Biochemist: How does a nanobody hold a greasy helical surface ringed by charges? That is the problem at this site on a regulatory protein. The sequences are numbered sequentially along each chain, without an antibody scheme.

Target: MRTRTRPNQDIRDMLKDNGLTQWDLCKALELSEMTLYRRLRDELPEDQKQEYMKVIERLITLNA

Starting nanobody: QVQLVESGGGLVQPGGSLRLSCVASGFTSIGSYMNWFRQAPGKEREFVAGVSWLTGTTYYADSVKGRFTVSRDDAKNTVYLQMNSLKPEDTGVYYCKRENPFSGKELWGQGTQVTVSS

Predicted complex (target, then binder):
Amino acid sequence: MRTRTRPNQDIRDMLKDNGLTQWDLCKALELSEMTLYRRLRDELPEDQKQEYMKVIERLITLNA
Amino acid sequence: QVQLVESGGGLVQPGGSLRLSCVASGFTSIGSYMNWFRQAPGKEREFVAGVSWLTGTTYYADSVKGRFTVSRDDAKNTVYLQMNSLKPEDTGVYYCKRENPFSGKELWGQGTQVTVSS
């Protein structure tokens, strides 16, 4: 059985699991949806990925 | 339109205190840094203190450590610079700057004058 995952699935899951969308992330980062789509198209280097994760964690806190 | 507006500057005697405010309007900047810079006449702008909106981590130039405190109020989109034990060398125009490392956008305020007379 083959598991299907997209690049940056961890980021995508973190958003979904917390009721957030990529649009929420775009607004927080002052990015267009197209820019964020392009950045998530390929797996981010781990250090960059952690910066996005920190933003999402902050969004969760502000929405709590 | 996004703007940064500094306030709280003034004239103070050595050893005195001032509290600067920088109010950001028209945006949410979770991934940004809010930094204070200062510039004396004829000198380059120099970093004073800053805070990450993302983590709340604060940063200070060596010349102000222990005397200045930067803080933030997320609800008001405001950053404060509490300046204690002021010295004549702290005199200058204090600017706040928003830096967004994700978008590459930078924004400067107009500045507020701080004068510490000896």

Structural biologist: It has to cover the hydrocarbon while accommodating the polar rim. The target's helices present Ala28, Leu29, Val55, Leu59 and Leu62, bordered by Glu51, Lys54, Arg58 and a loop carrying Glu30. All structures and outcomes here are model predictions, untested by experiment. Each step mutates the template, the best nanobody so far.

Biochemist: What does Leu54→Gln/Arg98→His/Asn100→Lys do?

Structural biologist: Predicted binding is greatly reduced, and no reliable pose emerges. In the template, CDR2's Leu54 rests against the target's Lys54 and Val55. In CDR3, Arg98 forms a salt bridge with target Glu30, while Asn100 hydrogen-bonds to that glutamate and the Leu29 backbone. Disturbing any of these could be responsible.

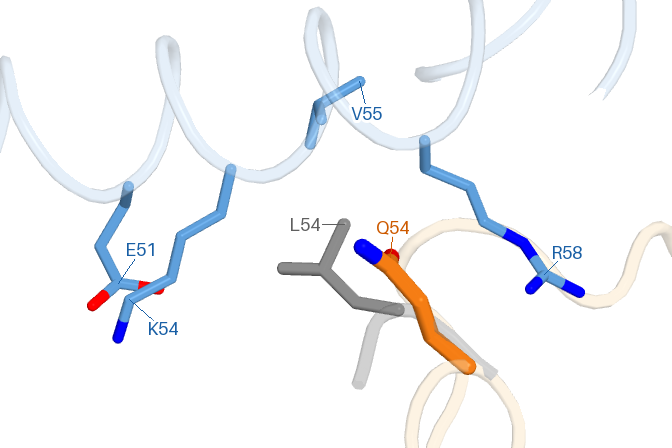
Leu54→Gln near target Lys54, Val55 and Arg58, with the old side chain gray, the new one orange and target residues blue. Dashes in these pictures mark polar contacts in a single prediction; only those that persist from model to model count as bonds in the text.

Biochemist: And Thr28→Ser/Ile30→Phe/Ser103→Leu?

Structural biologist: Computed binding goes down sharply, leaving the placement uncertain. CDR1's Ile30 originally covers the target's Ala28, Val55, Arg58, Leu59 and Leu62, whereas binder Thr28 and Ser103 only graze the surface. Leucine at 103 would bring hydrocarbon to the polar Glu30 loop, but the culprit is unresolved.

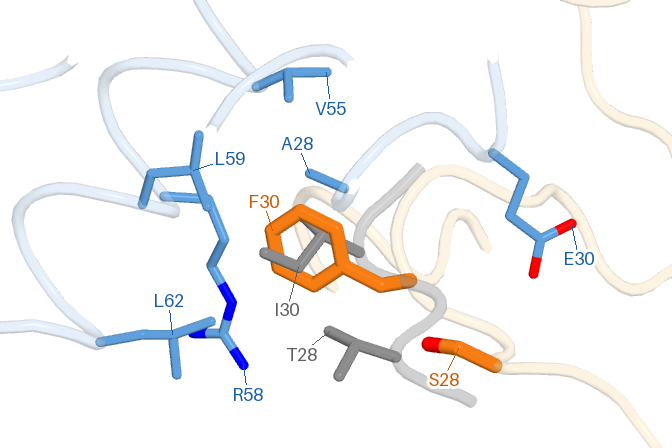
Ile30→Phe/Thr28→Ser with target Ala28, Glu30, Val55 and Leu59.

Biochemist: What about Thr28→Gln/Phe102→Met?

Structural biologist: The pair is predicted to be very damaging, with no dependable pose. CDR3's Phe102 nestles among the target's Leu29, Glu51, Tyr52 and Val55, and its backbone hydrogen-bonds to Arg39. Flexible methionine may replace that flat ring poorly, though binder Gln28 could also contribute.

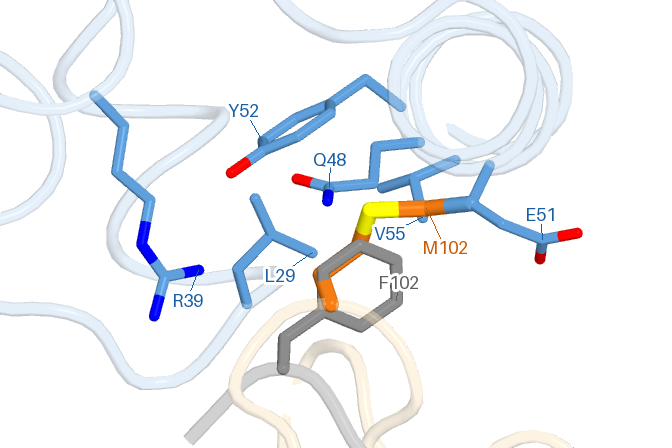
Phe102→Met among target Leu29, Arg39, Tyr52 and Val55.

Biochemist: How does Thr28→Asn/Arg98→Trp/Asn100→Tyr fare?

Structural biologist: Predicted binding falls steeply, and the complex is ill-defined. Bulky aromatics replace both CDR3 side chains that bond to target Glu30, plausibly a poor exchange beside a carboxylate.

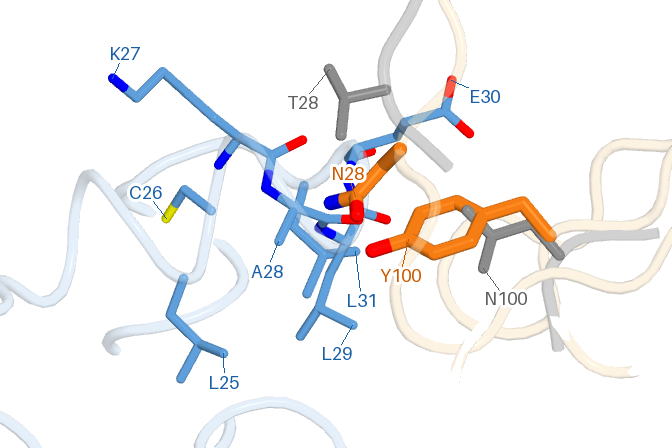
Asn100→Tyr/Thr28→Asn, laid onto the earlier design's pose, near target Ala28, Leu29 and Glu30.

Biochemist: What happens with Ser29→Pro/Gly31→Ile?

Structural biologist: Predicted binding is improved, and this becomes the template. Gly31 merely brushed the target, while isoleucine lies against its Leu29 and Val55, probably burying more nonpolar surface. Pro29 gives up serine's faint touch on target Ala28 but might stiffen CDR1. Their contributions cannot be separated here.

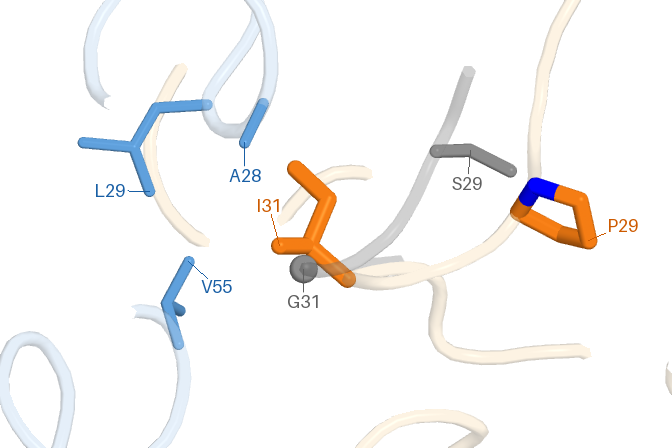
Gly31→Ile/Ser29→Pro beside target Ala28, Leu29 and Val55.

Biochemist: Next, Ile30→Phe/Ser52→Tyr/Ser103→Asn?

Structural biologist: Computed binding goes up, so all three are carried forward. In the preceding template, Ile30 leans only on target Arg58; phenylalanine also reaches Ala28, Val55 and Leu59. The binder's new Tyr52 hydrogen-bonds to target Glu51, where serine had no steady partner, and Asn103 bonds to the Glu30 backbone. These gains apparently outweigh binder Ile31 slipping off target Leu29. Phe30 also appeared in an earlier losing combination, so its context matters.

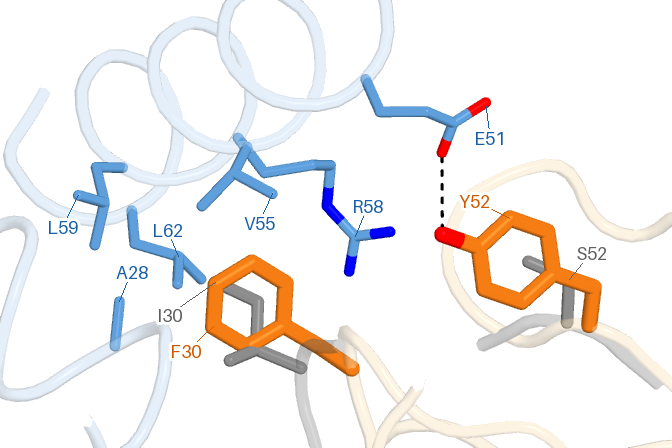
Ile30→Phe/Ser52→Tyr with target Ala28, Glu51, Val55, Arg58 and Leu59.

Biochemist: What of Ile31→Val/Arg98→Lys/Phe102→Ile?

Structural biologist: A large drop in binding is predicted, without a trustworthy pose. Valine shortens a side chain touching target Val55, lysine keeps the charge but lacks arginine's broad hydrogen-bonding group, and position 102 loses its ring. I suspect the ring, but nothing isolates it.

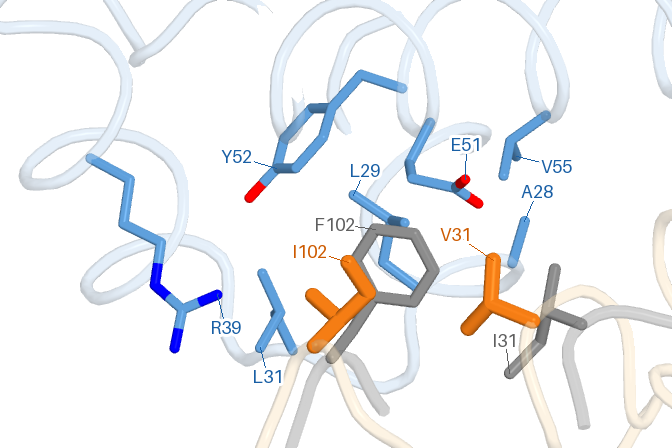
Phe102→Ile/Ile31→Val near target Leu29, Tyr52 and Val55.

Biochemist: And Thr55→Tyr/Arg98→Gln/Asn103→Ser?

Structural biologist: This is predicted to be tolerated, with about the same binding, and the template stays. The salt bridge and backbone hydrogen bond to target Glu30 both disappear. However, CDR2's Tyr55 contacts target Glu51 as well as the Lys54 that threonine touched, and binder Ile31 regains target Leu29. Added packing may offset the polar losses, so Arg98 seems dispensable in this setting.

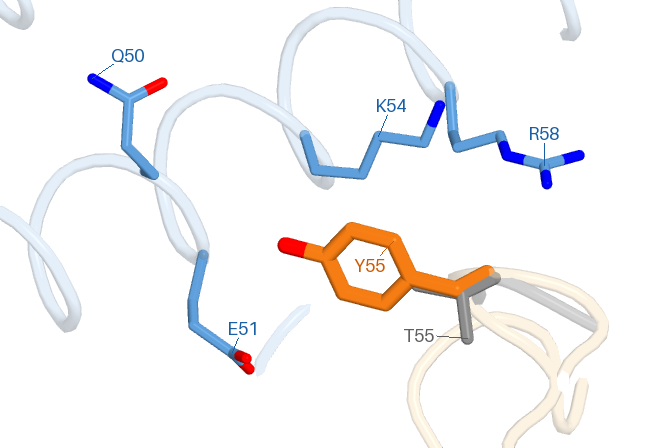
Thr55→Tyr beside target Glu51 and Lys54.

Biochemist: Where does Phe27→Arg/Tyr52→Glu/Leu54→Val lead?

Structural biologist: Predicted binding is reduced. Binder Glu52 loses tyrosine's hydrogen bond to target Glu51 and brings a like charge into that region. Where leucine spanned the target's Lys54, Val55 and Arg58, the shorter valine keeps only Lys54. Binder position 27 stays peripheral, so the CDR2 losses look the likelier cause.

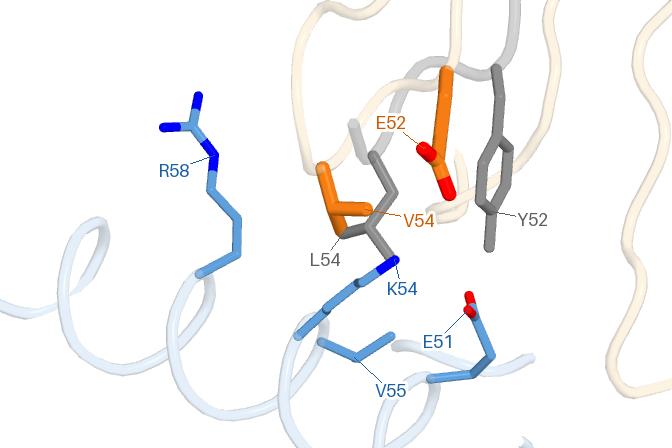
Leu54→Val/Tyr52→Glu with target Glu51, Lys54, Val55 and Arg58.

Biochemist: How about Ile31→Gly/Asn103→Thr/Gly104→Glu?

Structural biologist: Computed binding drops heavily, and the nanobody has no convincing position. Glycine removes the side chain against target Val55, and threonine replaces the amide bonded to the Glu30 backbone. Binder Gly104 had no steady contact, but glutamate there could constrain CDR3 or repel target Glu30.

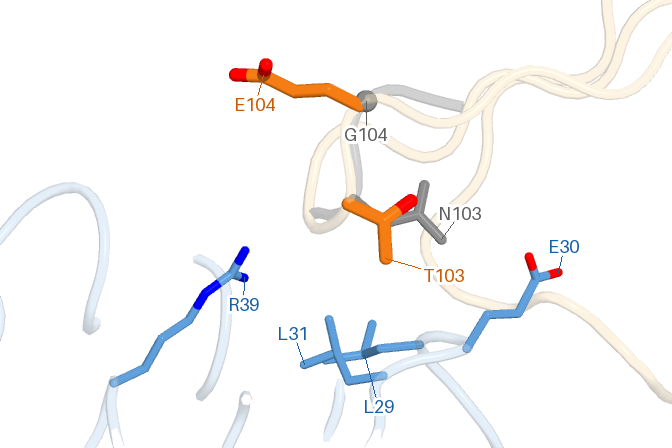
Asn103→Thr/Gly104→Glu near target Leu29, Glu30 and Leu31.

Biochemist: What follows from Pro29→Ser/Ile31→Gly/Asn103→Ser?

Structural biologist: These reversions are predicted to be damaging. Binder Gly31 no longer holds target Val55, Ser103 only skims the Glu30 loop, and neither residue at binder position 29 has a steady contact. Ser103 also featured in the tolerated combination, which points tentatively to CDR1.

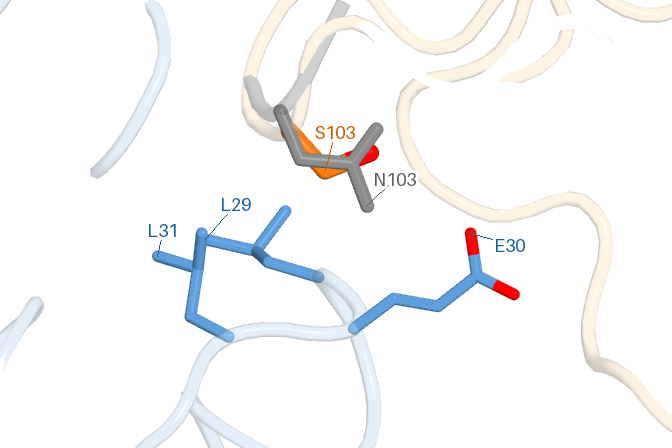
Asn103→Ser beside target Leu29, Glu30 and Leu31.

Biochemist: And Ile31→Ala/Leu54→Ile/Phe102→Trp?

Structural biologist: The trio is predicted to be advantageous and becomes the template. Trp102 keeps phenylalanine's partners, including the backbone bond to target Arg39, and its larger ring may fill the space better. Ala31 touches target Leu29 instead of Val55, while Ile54 retains target Lys54 and Val55 but releases Arg58. Binder Phe30 now extends to target Leu62, although binder Tyr52 loses its bond to Glu51. The packing seems to readjust as a whole.

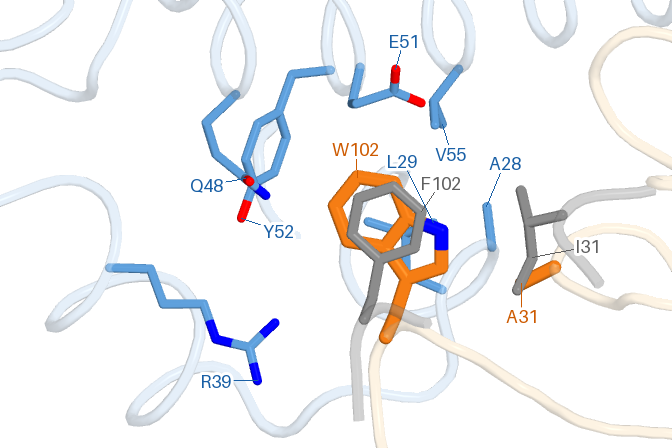
Phe102→Trp/Ile31→Ala among target Leu29, Arg39, Tyr52 and Val55.

Biochemist: What does Arg98→Ile/Asn100→Tyr/Asn103→Lys give?

Structural biologist: Predicted binding is much reduced, with no credible pose. The mutations replace the salt bridge partner of target Glu30 and both asparagines bonded to the Leu29 and Glu30 backbone. Lysine's charge apparently cannot compensate, perhaps because backbone recognition needs precise geometry.

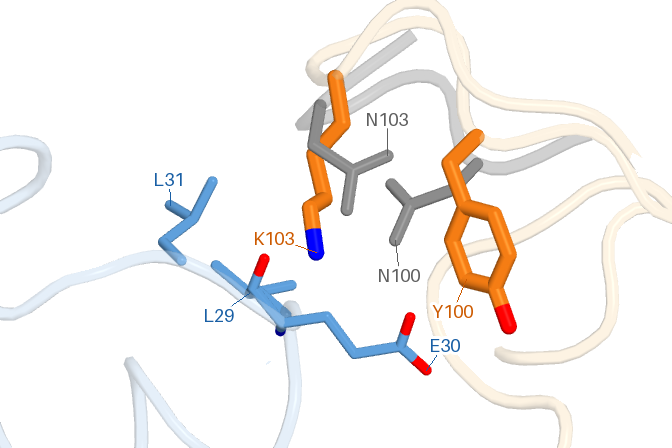
Asn103→Lys/Asn100→Tyr, laid onto the earlier design's pose, near target Leu29, Glu30 and Leu31.

Biochemist: Then Thr28→Pro/Phe30→Trp/Ile54→Val?

Structural biologist: Computed binding goes down markedly. Trp30 keeps the target's Arg58, Leu59 and Leu62 but loses Ala28 and Val55, suggesting that it is too large to seat as phenylalanine does. Binder positions 28 and 54 keep their partners, though proline could strain CDR1.

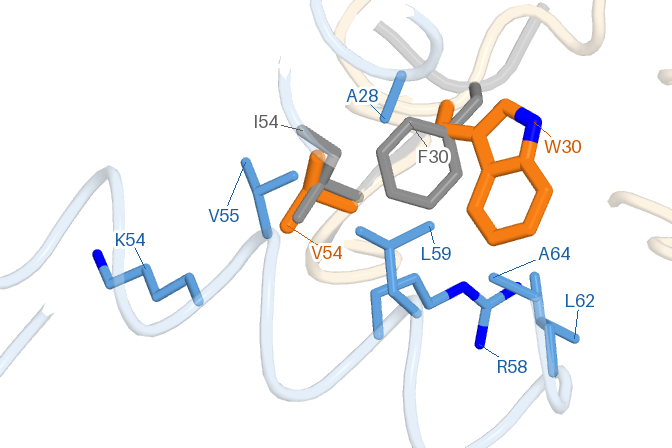
Phe30→Trp/Ile54→Val with target Ala28, Lys54, Val55, Leu59 and Leu62.

Biochemist: What about Phe30→Leu/Asn100→Tyr/Asn103→Phe?

Structural biologist: It is predicted to be severely damaging, and the binding mode is unresolved. Leucine offers the target's helical patch less surface, while aromatic rings replace both amides that bond to the target backbone. Either change might explain it.

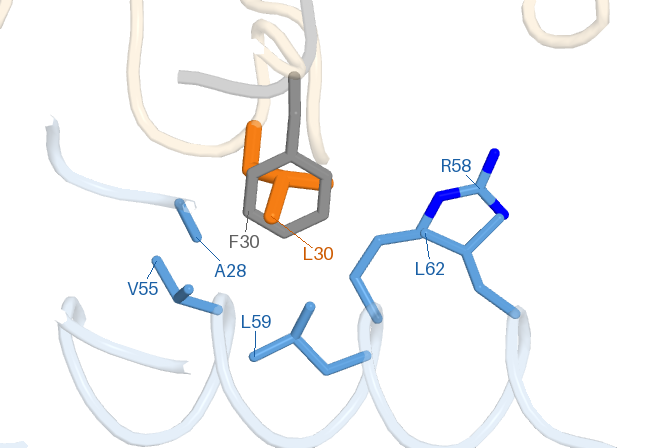
Phe30→Leu facing target Ala28, Val55, Leu59 and Leu62.

Biochemist: And Tyr52→Ser/Asn103→Asp?

Structural biologist: Predicted binding declines sharply, without a settled pose. Binder Tyr52 only grazes target Glu51 in this template, which casts suspicion on Asp103. Aspartate resembles asparagine in shape, but its side chain cannot donate a hydrogen bond and would put negative charge beside target Glu30.

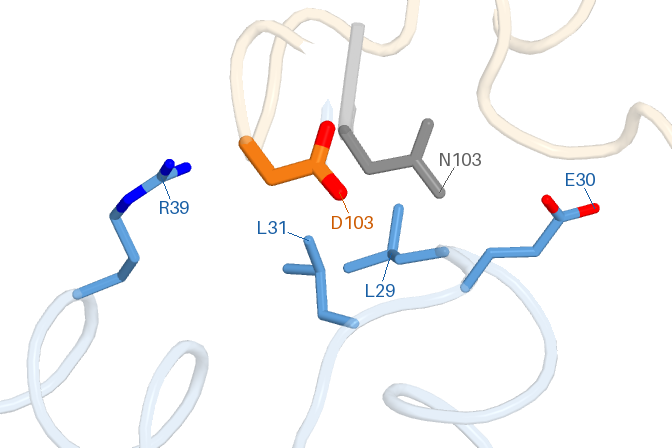
Asn103→Asp near target Leu29, Glu30 and Leu31.

Biochemist: How does Phe30→Tyr/Ala31→Asn turn out?

Structural biologist: Computed binding is far lower. Tyr30 retains the target's Ala28, Leu59 and Leu62 but loses Val55 and Arg58. Asn31 trades alanine's contact with target Leu29 for contact with Ala28 and hydrogen bonds to its backbone and to Glu30. Those bonds may not repay the cost of bringing polar groups onto a greasy surface.

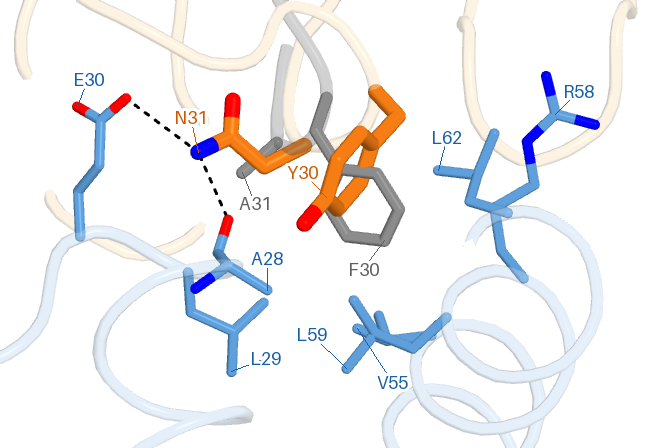
Phe30→Tyr/Ala31→Asn with target Ala28, Leu29, Glu30 and Val55.

Biochemist: And Phe30→Tyr/Tyr52→Arg/Arg98→Gly?

Structural biologist: Predicted binding is strongly reduced. Tyr30 again misses target Val55 and Arg58, hinting that its hydroxyl fits badly. Arg52 gains a salt bridge to target Glu51 but sits near the positive Lys54, and Gly98 forfeits the bridge to Glu30.

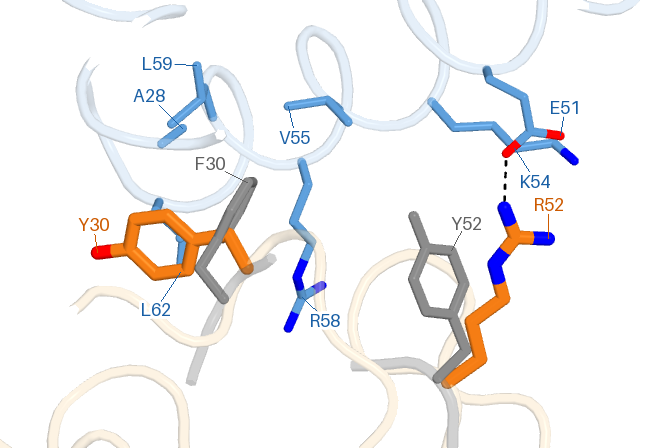
Phe30→Tyr/Tyr52→Arg with target Glu51, Lys54, Val55 and Arg58.

Biochemist: Which design comes out best overall?

Structural biologist: The template carrying Ser29→Pro/Ile30→Phe/Gly31→Ala/Ser52→Tyr/Leu54→Ile/Phe102→Trp/Ser103→Asn. Its predicted binding is far better than the starting nanobody's, and its interface is modelled with confidence.

Final nanobody: QVQLVESGGGLVQPGGSLRLSCVASGFTPFASYMNWFRQAPGKEREFVAGVYWITGTTYYADSVKGRFTVSRDDAKNTVYLQMNSLKPEDTGVYYCKRENPWNGKELWGQGTQVTVSS

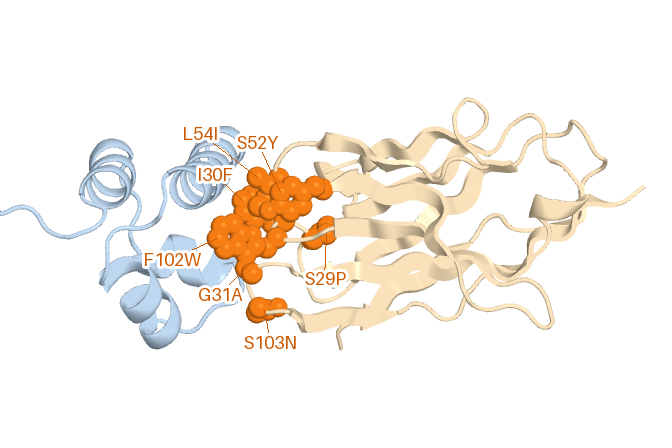
The whole final complex, with the target pale blue, the binder pale orange and side chains that differ from the start as orange spheres.

Biochemist: So what does this target want from a binder?

Structural biologist: The predictions favor a fitted hydrophobic center with polar partners at its edge. Binder position 30 suits phenylalanine, covering the target's Ala28, Val55, Arg58, Leu59 and Leu62. Position 102 suits tryptophan or phenylalanine against target Leu29, Glu51, Tyr52 and Val55. Nonpolar alanine or isoleucine at binder position 31, and isoleucine or leucine at 54, complete the packing.

At the rim, the favored binder residues are Asn100 and Asn103, bonding to the backbone of target Leu29 and Glu30. Binder Arg98 pairs with target Glu30, though its loss can be offset. Framework Asp74 pairs with target Arg58 despite the binder's nearby Arg72; neither is varied.

Since the mutations come in groups, the warnings are inferences. The predictions disfavor tyrosine or tryptophan at binder position 30, glycine or asparagine at 31, losing the ring at 102, and bulky or charged replacements at 100 and 103. A new hydrogen bond or salt bridge does not ensure better predicted binding when central packing is lost.